# Designing a nanobody against a bacterial mRNA interferase

Target, a bacterial mRNA interferase: MLNSGDVVTLDLGPPSGREAGRRRPAVVVTAERLLETSPSVVHVVPLTTTLRGFGSEVAIEPDGSNGLRRPSAAQCQHVRAVSIDRVDRIVGNVGSIVLAEIRETLGLILDIPS

Starting nanobody, numbered sequentially along its chain: DVQLVESGGGLVQAGGSLRVSCAASGRTSRLYIMGWFRQAPGKEREFVAAIRWLSSGAYYADSVKGRFTISRDSAKNTVYLQMNSLKPEDTAVYYCAAVNDVLLFNVFRPSDYNYWGQGTQVTVSS

The predicted pose of the binder on its target:
Amino acid sequence: MLNSGDVVTLDLGPPSGREAGRRRPAVVVTAERLLETSPSVVHVVPLTTTLRGFGSEVAIEPDGSNGLRRPSAAQCQHVRAVSIDRVDRIVGNVGSIVLAEIRETLGLILDIPS
Amino acid sequence: DVQLVESGGGLVQAGGSLRVSCAASGRTSRLYIMGWFRQAPGKEREFVAAIRWLSSGAYYADSVKGRFTISRDSAKNTVYLQMNSLKPEDTAVYYCAAVNDVLLFNVFRPSDYNYWGQGTQVTVSS
């Protein structure tokens, strides 16, 4: 069962010129009430350990609860839908404060009124 | 509309520690990122560290990783830079900076920051 803010590994699949079978970390940003319906598709923000400094990439420090081993950034500009079948395992959760900033950043990217 | 005031600079011997502070006042509710830059004589202003206001996610220049720690106290609208293991090459004026819009923004680029303090001198003697 997935919860909002979960840090997951994704099983990025077939090799159409992309790396096959590699696990990629990501943060689940799908609304909790949608996750409670056991959806076939969820929304994720990929994580990177390459800190490029973009304001749309929310820096996250390892904290014992989020499952991260290295300083990482949530690349909000790369938010995507994935099939639930691509979610390999849950390694932690970023917590409500980090999740709120990721969602605020997504709102800015999508021009959502606040 | 936002004012930034640095404090805590001074003279310290190599290997020592110093903490600089930046207090923000005015319309601070829309600040997203605060950071520190430094400028030595004859050099361009360079990135030191930055922190995301809400989540406290931090960014560091390679030259300071492991030695400097950025932090914040949201109750005081204040950002701190704890500088340990100081070296003579850390000597500079340290400037606090802040931004109120993260679109088309890069943490490392001084020209992308909207608000600046007047700076505080840090001098590291050998």
């Amino acid at each position: 069962m997935l919860n909002s803010g979960d840090v997951v590994t994704l099983d990025l699949g077939p090799p159409s010129g992309r790396e096959a079978g590699r696990r990629r970390p990501a943060v689940v940003v799908t609304a909790e009430r949608l996750l409670e319906t056991s959806p076939s598709v969820v929304h994720v923000v990929p994580l990177t350990t390459t800190l490029r400094g973009f304001g749309s990439e929310v820096a996250i420090e390892p904290d014992g609860s989020n499952g991260l081993r290295r300083p990482s950034a949530a690349q909000c500009q790369h938010v995507r839908a994935v099939s639930i079948d691509r979610v390999d395992r849950i390694v932690g959760n970023v917590g409500s404060i980090v999740l709120a900033e990721i969602r605020e950043t997504l709102g800015l990217i999508l021009d959502i009124p606040s | 509309d936002v004012q930034l005031v640095e404090s805590g600079g001074g003279l310290v011997q190599a290997g020592g520690s110093l903490r600089v502070s930046c207090a923000a006042s005015g319309r601070t509710s829309r600040l997203y990122i605060m950071g520190w830059f430094r400028q030595a004589p004859g050099k361009e202003r360079e990135f030191v560290a930055a922190i995301r206001w809400l989540s406290s996610g931090a960014y560091y220049a390679d030259s300071v990783k492991g030695r400097f720690t950025i932090s914040r106290d949201s109750a005081k609208n204040t950002v701190y830079l704890q500088m340990n293991s100081l070296k003579p090459e850390d000597t500079a004026v340290y400037y606090c900076a802040a931004v109120n819009d993260v679109l088309l923004f890069n943490v490392f680029r001084p020209s992308d920051y909207n608000y600046w303090g007047q700076g505080t001198q840090v001098t590291v003697s050998s």

All structures and binding effects here are model predictions, not experimental findings.

## Contacts from CDR2 and CDR3

Problem: The template, meaning the best design so far, begins as the starting nanobody. Its CDR2 residue Arg52 forms a salt bridge with target Glu101, hydrogen-bonds to the Gly55 backbone and lies against Val58. What is the predicted verdict on histidine in place of Arg52?

Solution: Detrimental, so the template stays. Histidine hydrogen-bonds to target Glu101 and the Ala59 backbone, but in this setting that apparently cannot make up for the lost salt bridge.

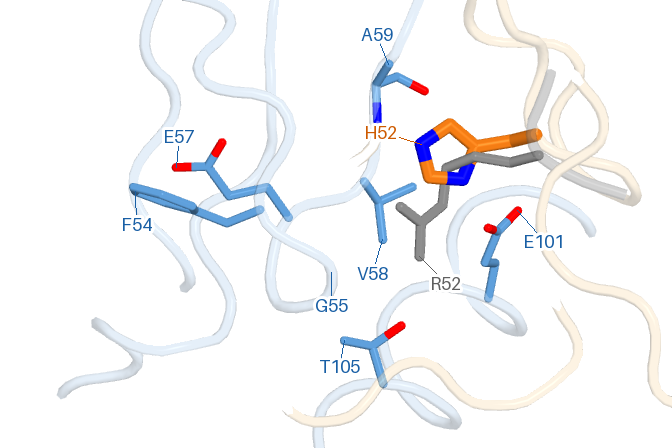
Histidine in place of Arg52 near target Val58, Ala59 and Glu101, with the old side chain gray, the new one orange and target residues blue. These views use one predicted model apiece and draw its polar contacts as dashes; a bond that most other predictions lack is treated as absent in the text.

Problem: Binder Gly57 grazes target Ala59, while Phe105 and Val107 in CDR3 pair backbone to backbone with target Gly55 and Gly53. Do arginine in place of Gly57, glutamate in place of Phe105 and serine in place of Val107 together reduce predicted binding?

Solution: Yes, greatly, and the mutant is dropped. It cannot be placed reliably on the target, and no single mutation can be blamed.

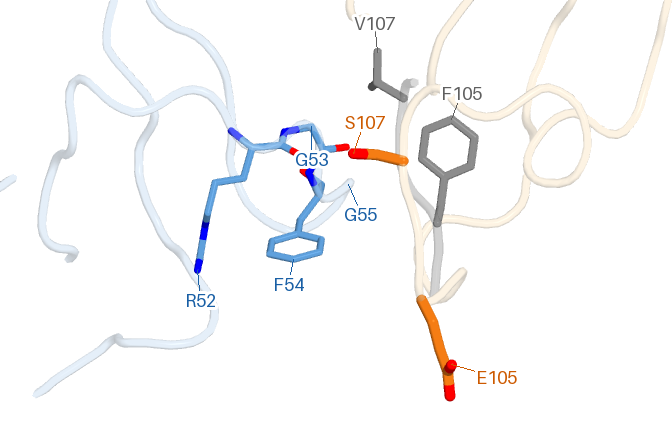
Glutamate in place of Phe105 and serine in place of Val107, laid onto the template's pose beside target Gly53 and Gly55.

Problem: Tyr59, in the binder's CDR2, rests on target Ala59 and hydrogen-bonds to the Glu57 backbone. What is the predicted binding outcome of aspartate in place of Tyr59?

Solution: A large reduction, leaving the template unchanged. No dependable binding position emerges. A short, charged side chain probably cannot cover this strand as a ring does.

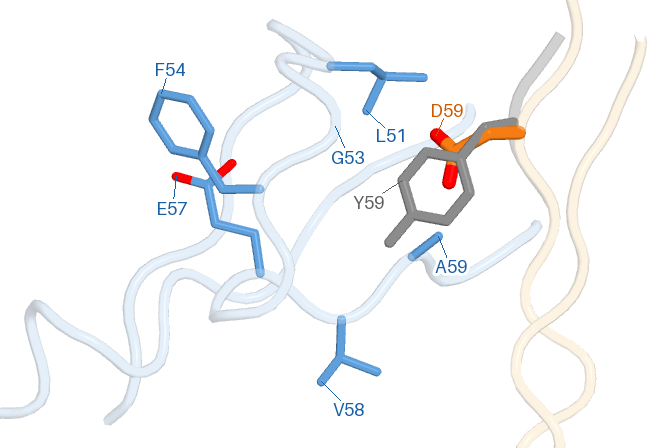
Aspartate in place of Tyr59, with target Glu57, Val58 and Ala59.

## CDR1 and the target helix

Problem: Binder Tyr32 lies against Glu104 and Leu108 on a target helix. Does lysine in place of Tyr32 weaken the modelled interaction?

Solution: No, the interaction tightens, and this mutant becomes the template. Lys32 forms a salt bridge with target Glu104. A positive charge probably suits this acidic stretch better than a ring, even though binder Leu103 loses touch with target Ile109.

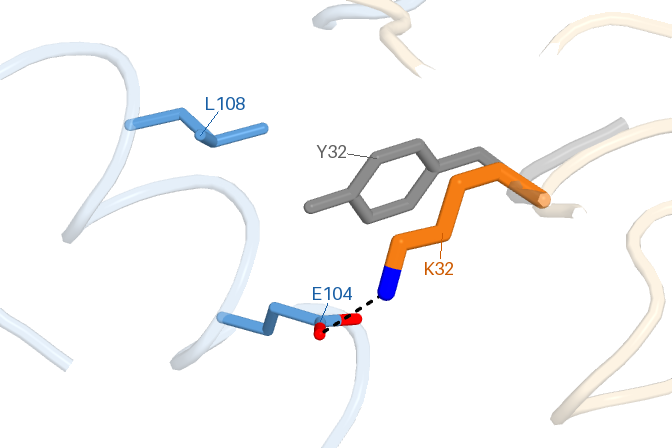
Lysine in place of Tyr32, with target Glu104 and Leu108.

## The target's strand and neighboring loop

Problem: Binder Tyr59 now contacts target Gly53 and Ala59 and hydrogen-bonds to the backbones of Glu57 and Ala59. What is the predicted verdict on lysine in place of Tyr59?

Solution: Strongly detrimental, and it is discarded. As with aspartate, the complex cannot be modelled with confidence, suggesting that neither charge substitutes for the ring.

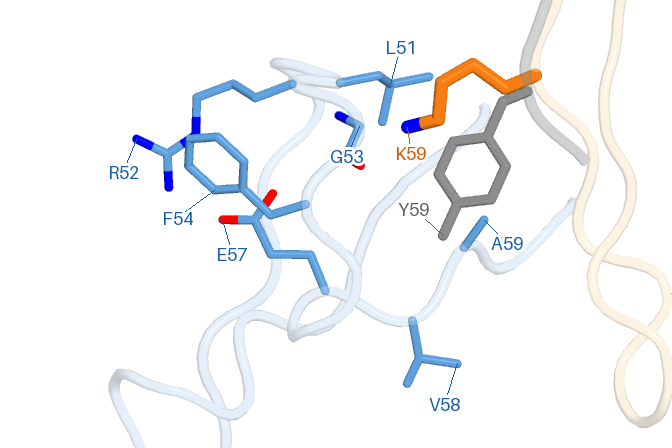
Lysine in place of Tyr59, with target Gly53, Glu57 and Ala59.

Problem: With that same tyrosine spanning the target's loop and strand, does histidine in place of Tyr59 reduce predicted binding?

Solution: No, binding holds, and the template keeps tyrosine. His59 retains only the contact with target Gly53, while binder Arg52 gains a hydrogen bond to the Glu57 backbone. A modest ring seems sufficient without tyrosine's own hydrogen bonds.

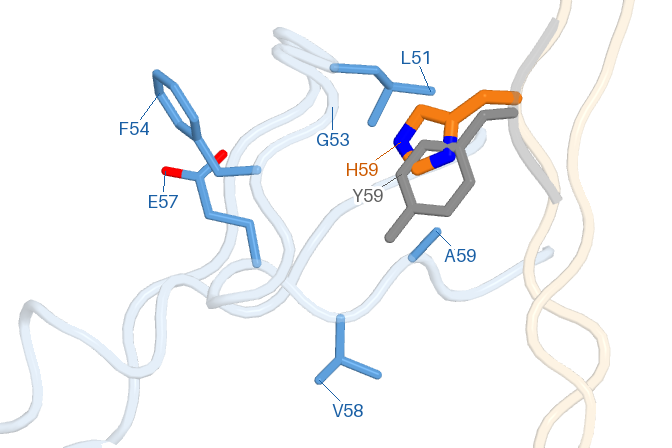
Histidine in place of Tyr59, with target Gly53, Glu57 and Ala59.

Problem: Binder Val107 sits against target Gly53, their backbones hydrogen-bonded. What is the predicted binding outcome of glutamine in place of Val107?

Solution: A reduction, so valine stays. Glutamine preserves both contacts, which leaves the loss largely unexplained. Binder Tyr59 does give up a hydrogen bond to target Ala59, and compact, branched valine may hold CDR3 in shape better.

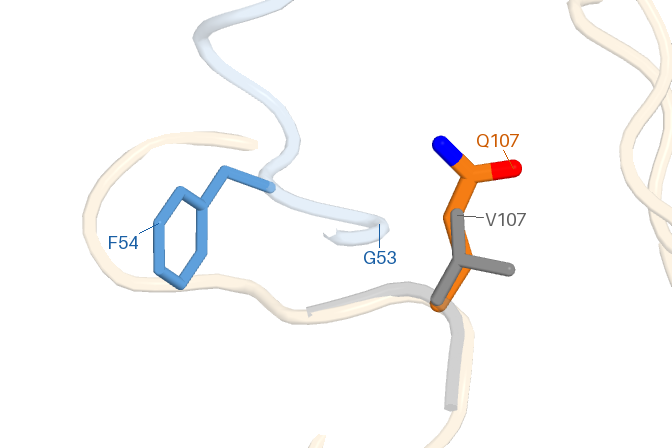
Glutamine in place of Val107, with target Gly53 and Phe54.

Problem: Binder Tyr59 still touches target Gly53 and Ala59 and bonds to the strand's backbone. Does tryptophan in place of Tyr59 weaken the modelled interaction?

Solution: Yes, and the template stands. Tryptophan covers both target residues but makes neither hydrogen bond. Histidine loses those bonds without penalty, so the larger ring's fit is the likelier problem.

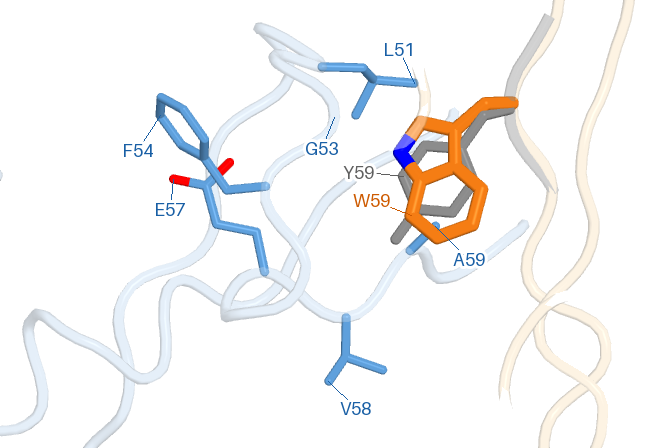
Tryptophan in place of Tyr59, with target Gly53, Glu57 and Ala59.

## Across the helix and loop

Problem: Binder Leu54 lies on target Ile97 and Glu101, Ser55 touches Val98 and hydrogen-bonds twice to Glu101, and Phe105 pairs with the Gly55 backbone. What is the predicted verdict on aspartate in place of Leu54, asparagine in place of Ser55 and methionine in place of Phe105?

Solution: Strongly detrimental, and none is kept. Asp54 puts a negative charge beside target Glu101, Asn55 makes no lasting contact, and Met105 keeps the backbone bond. Repulsion and lost hydrogen bonds are plausible causes, though their shares are unknown.

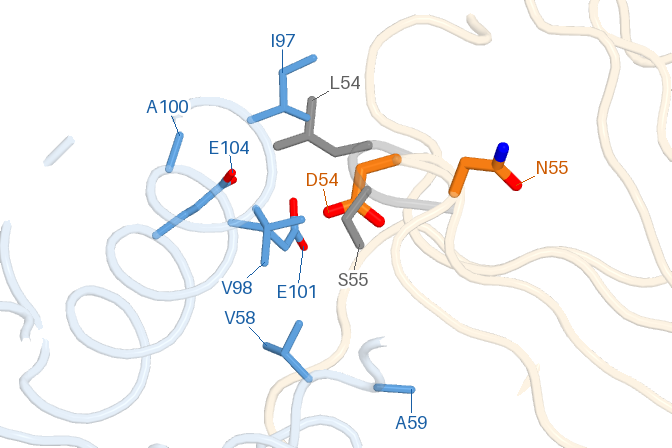
Aspartate in place of Leu54 and asparagine in place of Ser55, with target Ile97, Val98 and Glu101.

Problem: Binder Arg52 bridges to target Glu101, Val102 touches Gly55, and Leu103 only brushes Leu108. Do histidine in place of Arg52, arginine in place of Val102 and isoleucine in place of Leu103 reduce predicted binding?

Solution: No, they increase it, and all three enter the template. His52 lies against target Val58, Ala59 and Glu101 and bonds to the Ala59 backbone. Ile103 contacts both Leu108 and Ile109, while Arg102 hardly reaches the target.

Binder Lys32 also shifts its salt bridge from target Glu104 to Glu101, hydrogen-bonds to Thr105 and leans on Leu108. Lysine may thus take over the charge pairing that histidine gives up, an option missing when His52 is tried with Tyr32. The credit belongs to the combination.

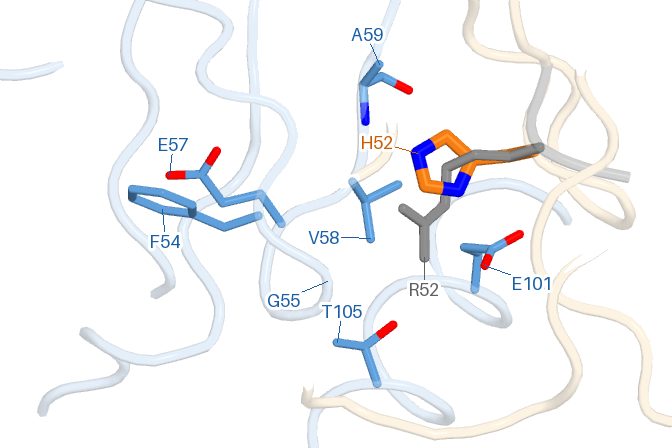
Histidine in place of Arg52, with target Val58, Ala59 and Glu101.

Problem: Binder Tyr59 now rests only on target Ala59, Arg102 skims Leu108, and Ile103 covers Leu108 and Ile109. What is the predicted binding outcome of phenylalanine in place of Tyr59, isoleucine in place of Arg102 and tyrosine in place of Ile103?

Solution: A large reduction, so the mutant is set aside. Phe59 and Ile102 both add contacts, while Tyr103 loses target Ile109. A bulky ring may fit that hydrophobic patch poorly, but the contacts hardly explain so steep a fall.

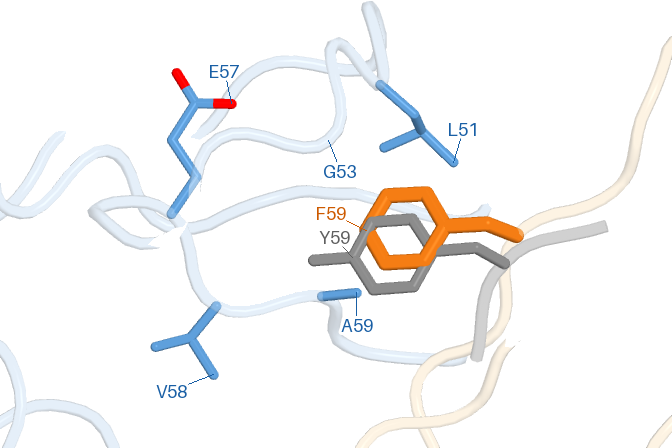
Phenylalanine in place of Tyr59, with target Leu51, Gly53 and Ala59.

Problem: Binder Arg30 hydrogen-bonds to target Ser114, Ser55 bonds twice to Glu101, and Phe108 lies on target Arg52 and Gly53. Do threonine in place of Arg30, alanine in place of Ser55 and glycine in place of Phe108 weaken the modelled interaction?

Solution: Yes, and the template is retained. Thr30 and Gly108 make no steady contact, and Ala55 touches target Val98 and Glu101 without the hydrogen bonds. Any of these losses could contribute.

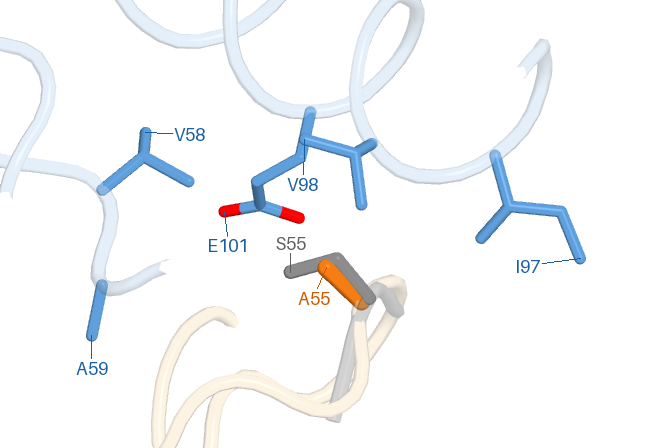
Alanine in place of Ser55, with target Ile97, Val98 and Glu101.

Problem: Binder Leu54 sits against target Ile97, Ala100 and Glu101. What is the predicted verdict on methionine in place of Leu54?

Solution: Neutral, so leucine remains. Methionine keeps target Ala100 and Glu101 but loses Ile97, while binder His52 gains a hydrogen bond to Glu101. The site seems to accept another nonpolar side chain of similar size.

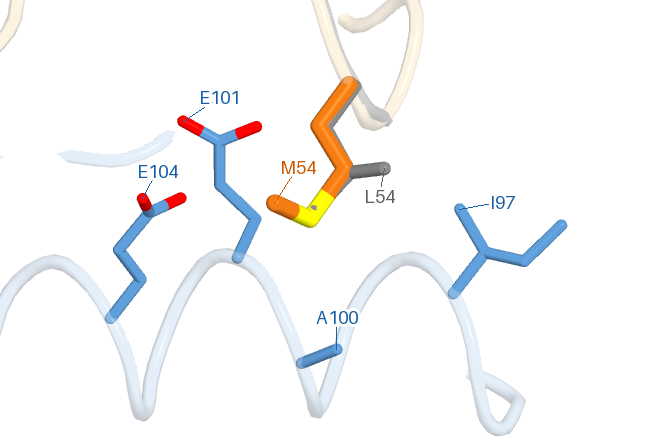
Methionine in place of Leu54, with target Ile97, Ala100 and Glu101.

Problem: Binder His52 contacts target Val58, Ala59 and Glu101, Ile103 covers Leu108 and Ile109, and Phe105 lies along Gly55. Do arginine in place of His52, phenylalanine in place of Ile103 and leucine in place of Phe105 reduce predicted binding?

Solution: Yes, greatly, and none carries forward. Arg52 reclaims target Glu101, while Lys32 returns to Glu104 and loses Thr105 and Leu108. Phe103 has no stable contact, and Leu105 keeps only its backbone bond. Competition between the two positive side chains and poorer hydrophobic contact may both matter.

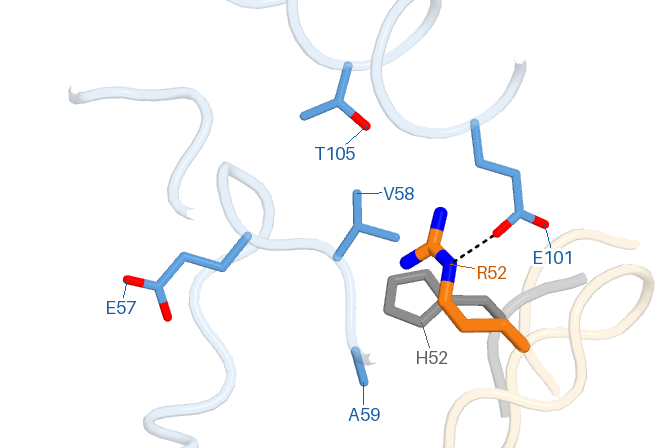
Arginine in place of His52, with target Val58, Glu101 and Thr105.

Problem: Binder Ser55 nestles against target Ile97, Val98 and Glu101, Arg102 grazes Leu108, and Phe105 pairs with Gly55. What is the predicted binding outcome of arginine in place of Ser55, serine in place of Arg102 and isoleucine in place of Phe105?

Solution: A large reduction, so the template is unchanged. No trustworthy arrangement of the complex appears. Arginine may be too long for serine's spot, but the other mutations could be responsible too.

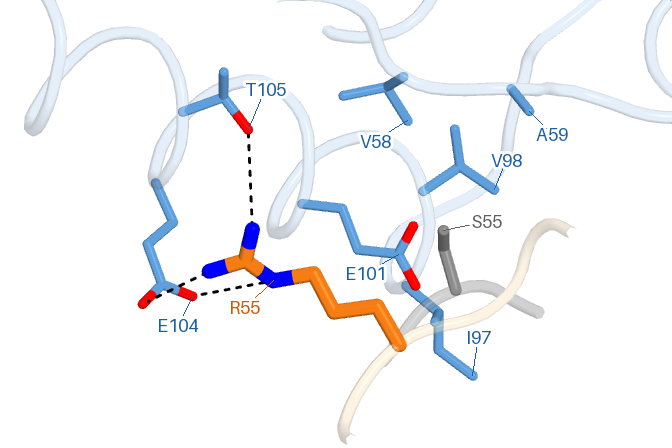
Arginine in place of Ser55, with target Ile97, Val98 and Glu101.

Problem: Arg30, in the binder's CDR1, hydrogen-bonds to the target's terminal Ser114. Does threonine in place of Arg30, alone, weaken the modelled interaction?

Solution: No, the interaction is essentially unaffected, and the template keeps arginine. The hydrogen bond disappears, so it seems dispensable. The earlier loss with Thr30 therefore probably comes from Ala55, Gly108 or both.

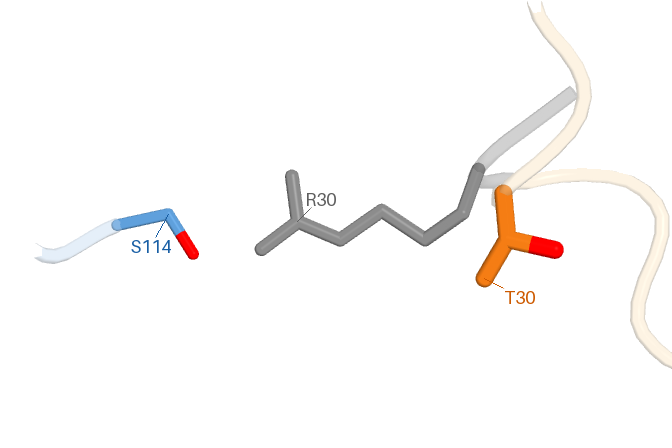
Threonine in place of Arg30, with target Ser114.

## The whole interface

The best design carries lysine in place of Tyr32, histidine in place of Arg52, arginine in place of Val102 and isoleucine in place of Leu103. Its interface is modelled with confidence, and it is predicted to bind far better than the starting nanobody.

Final sequence: DVQLVESGGGLVQAGGSLRVSCAASGRTSRLKIMGWFRQAPGKEREFVAAIHWLSSGAYYADSVKGRFTISRDSAKNTVYLQMNSLKPEDTAVYYCAAVNDRILFNVFRPSDYNYWGQGTQVTVSS

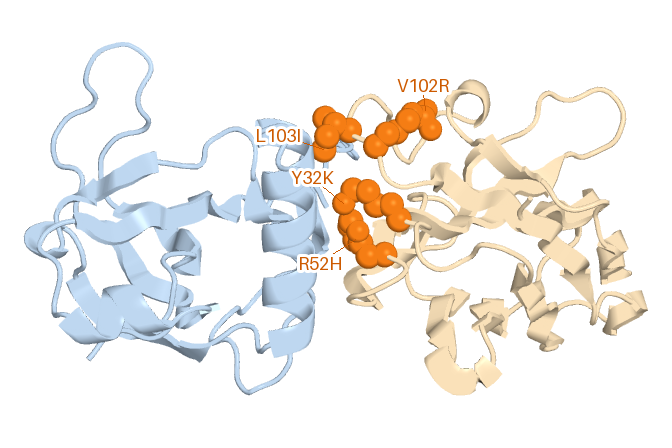
The final complex, with the target pale blue, the binder pale orange and side chains that differ from the start as orange spheres.

On the target helix, the predictions favor lysine at binder position 32 to pair with Glu101 or Glu104, and a small hydrogen-bonding serine at 55 beside Glu101. Histidine at 52 is favored only in company with Lys32, Arg102 and Ile103. Nonpolar side chains complete this face: leucine or methionine at 54, and isoleucine at 103 against target Leu108 and Ile109.

Along the target's strand and loop, they favor tyrosine or histidine at binder position 59 and an intact CDR3 stretch from Phe105 to Phe108, whose backbone pairs with target Gly53 and Gly55. Valine is preferred to glutamine at 107.

The predictions argue against aspartate, lysine or tryptophan at binder position 59. Less firmly, since these come only in combinations, they disfavor an acid at 54, an aromatic ring at 103, and replacing Ser55, Phe105 or Phe108.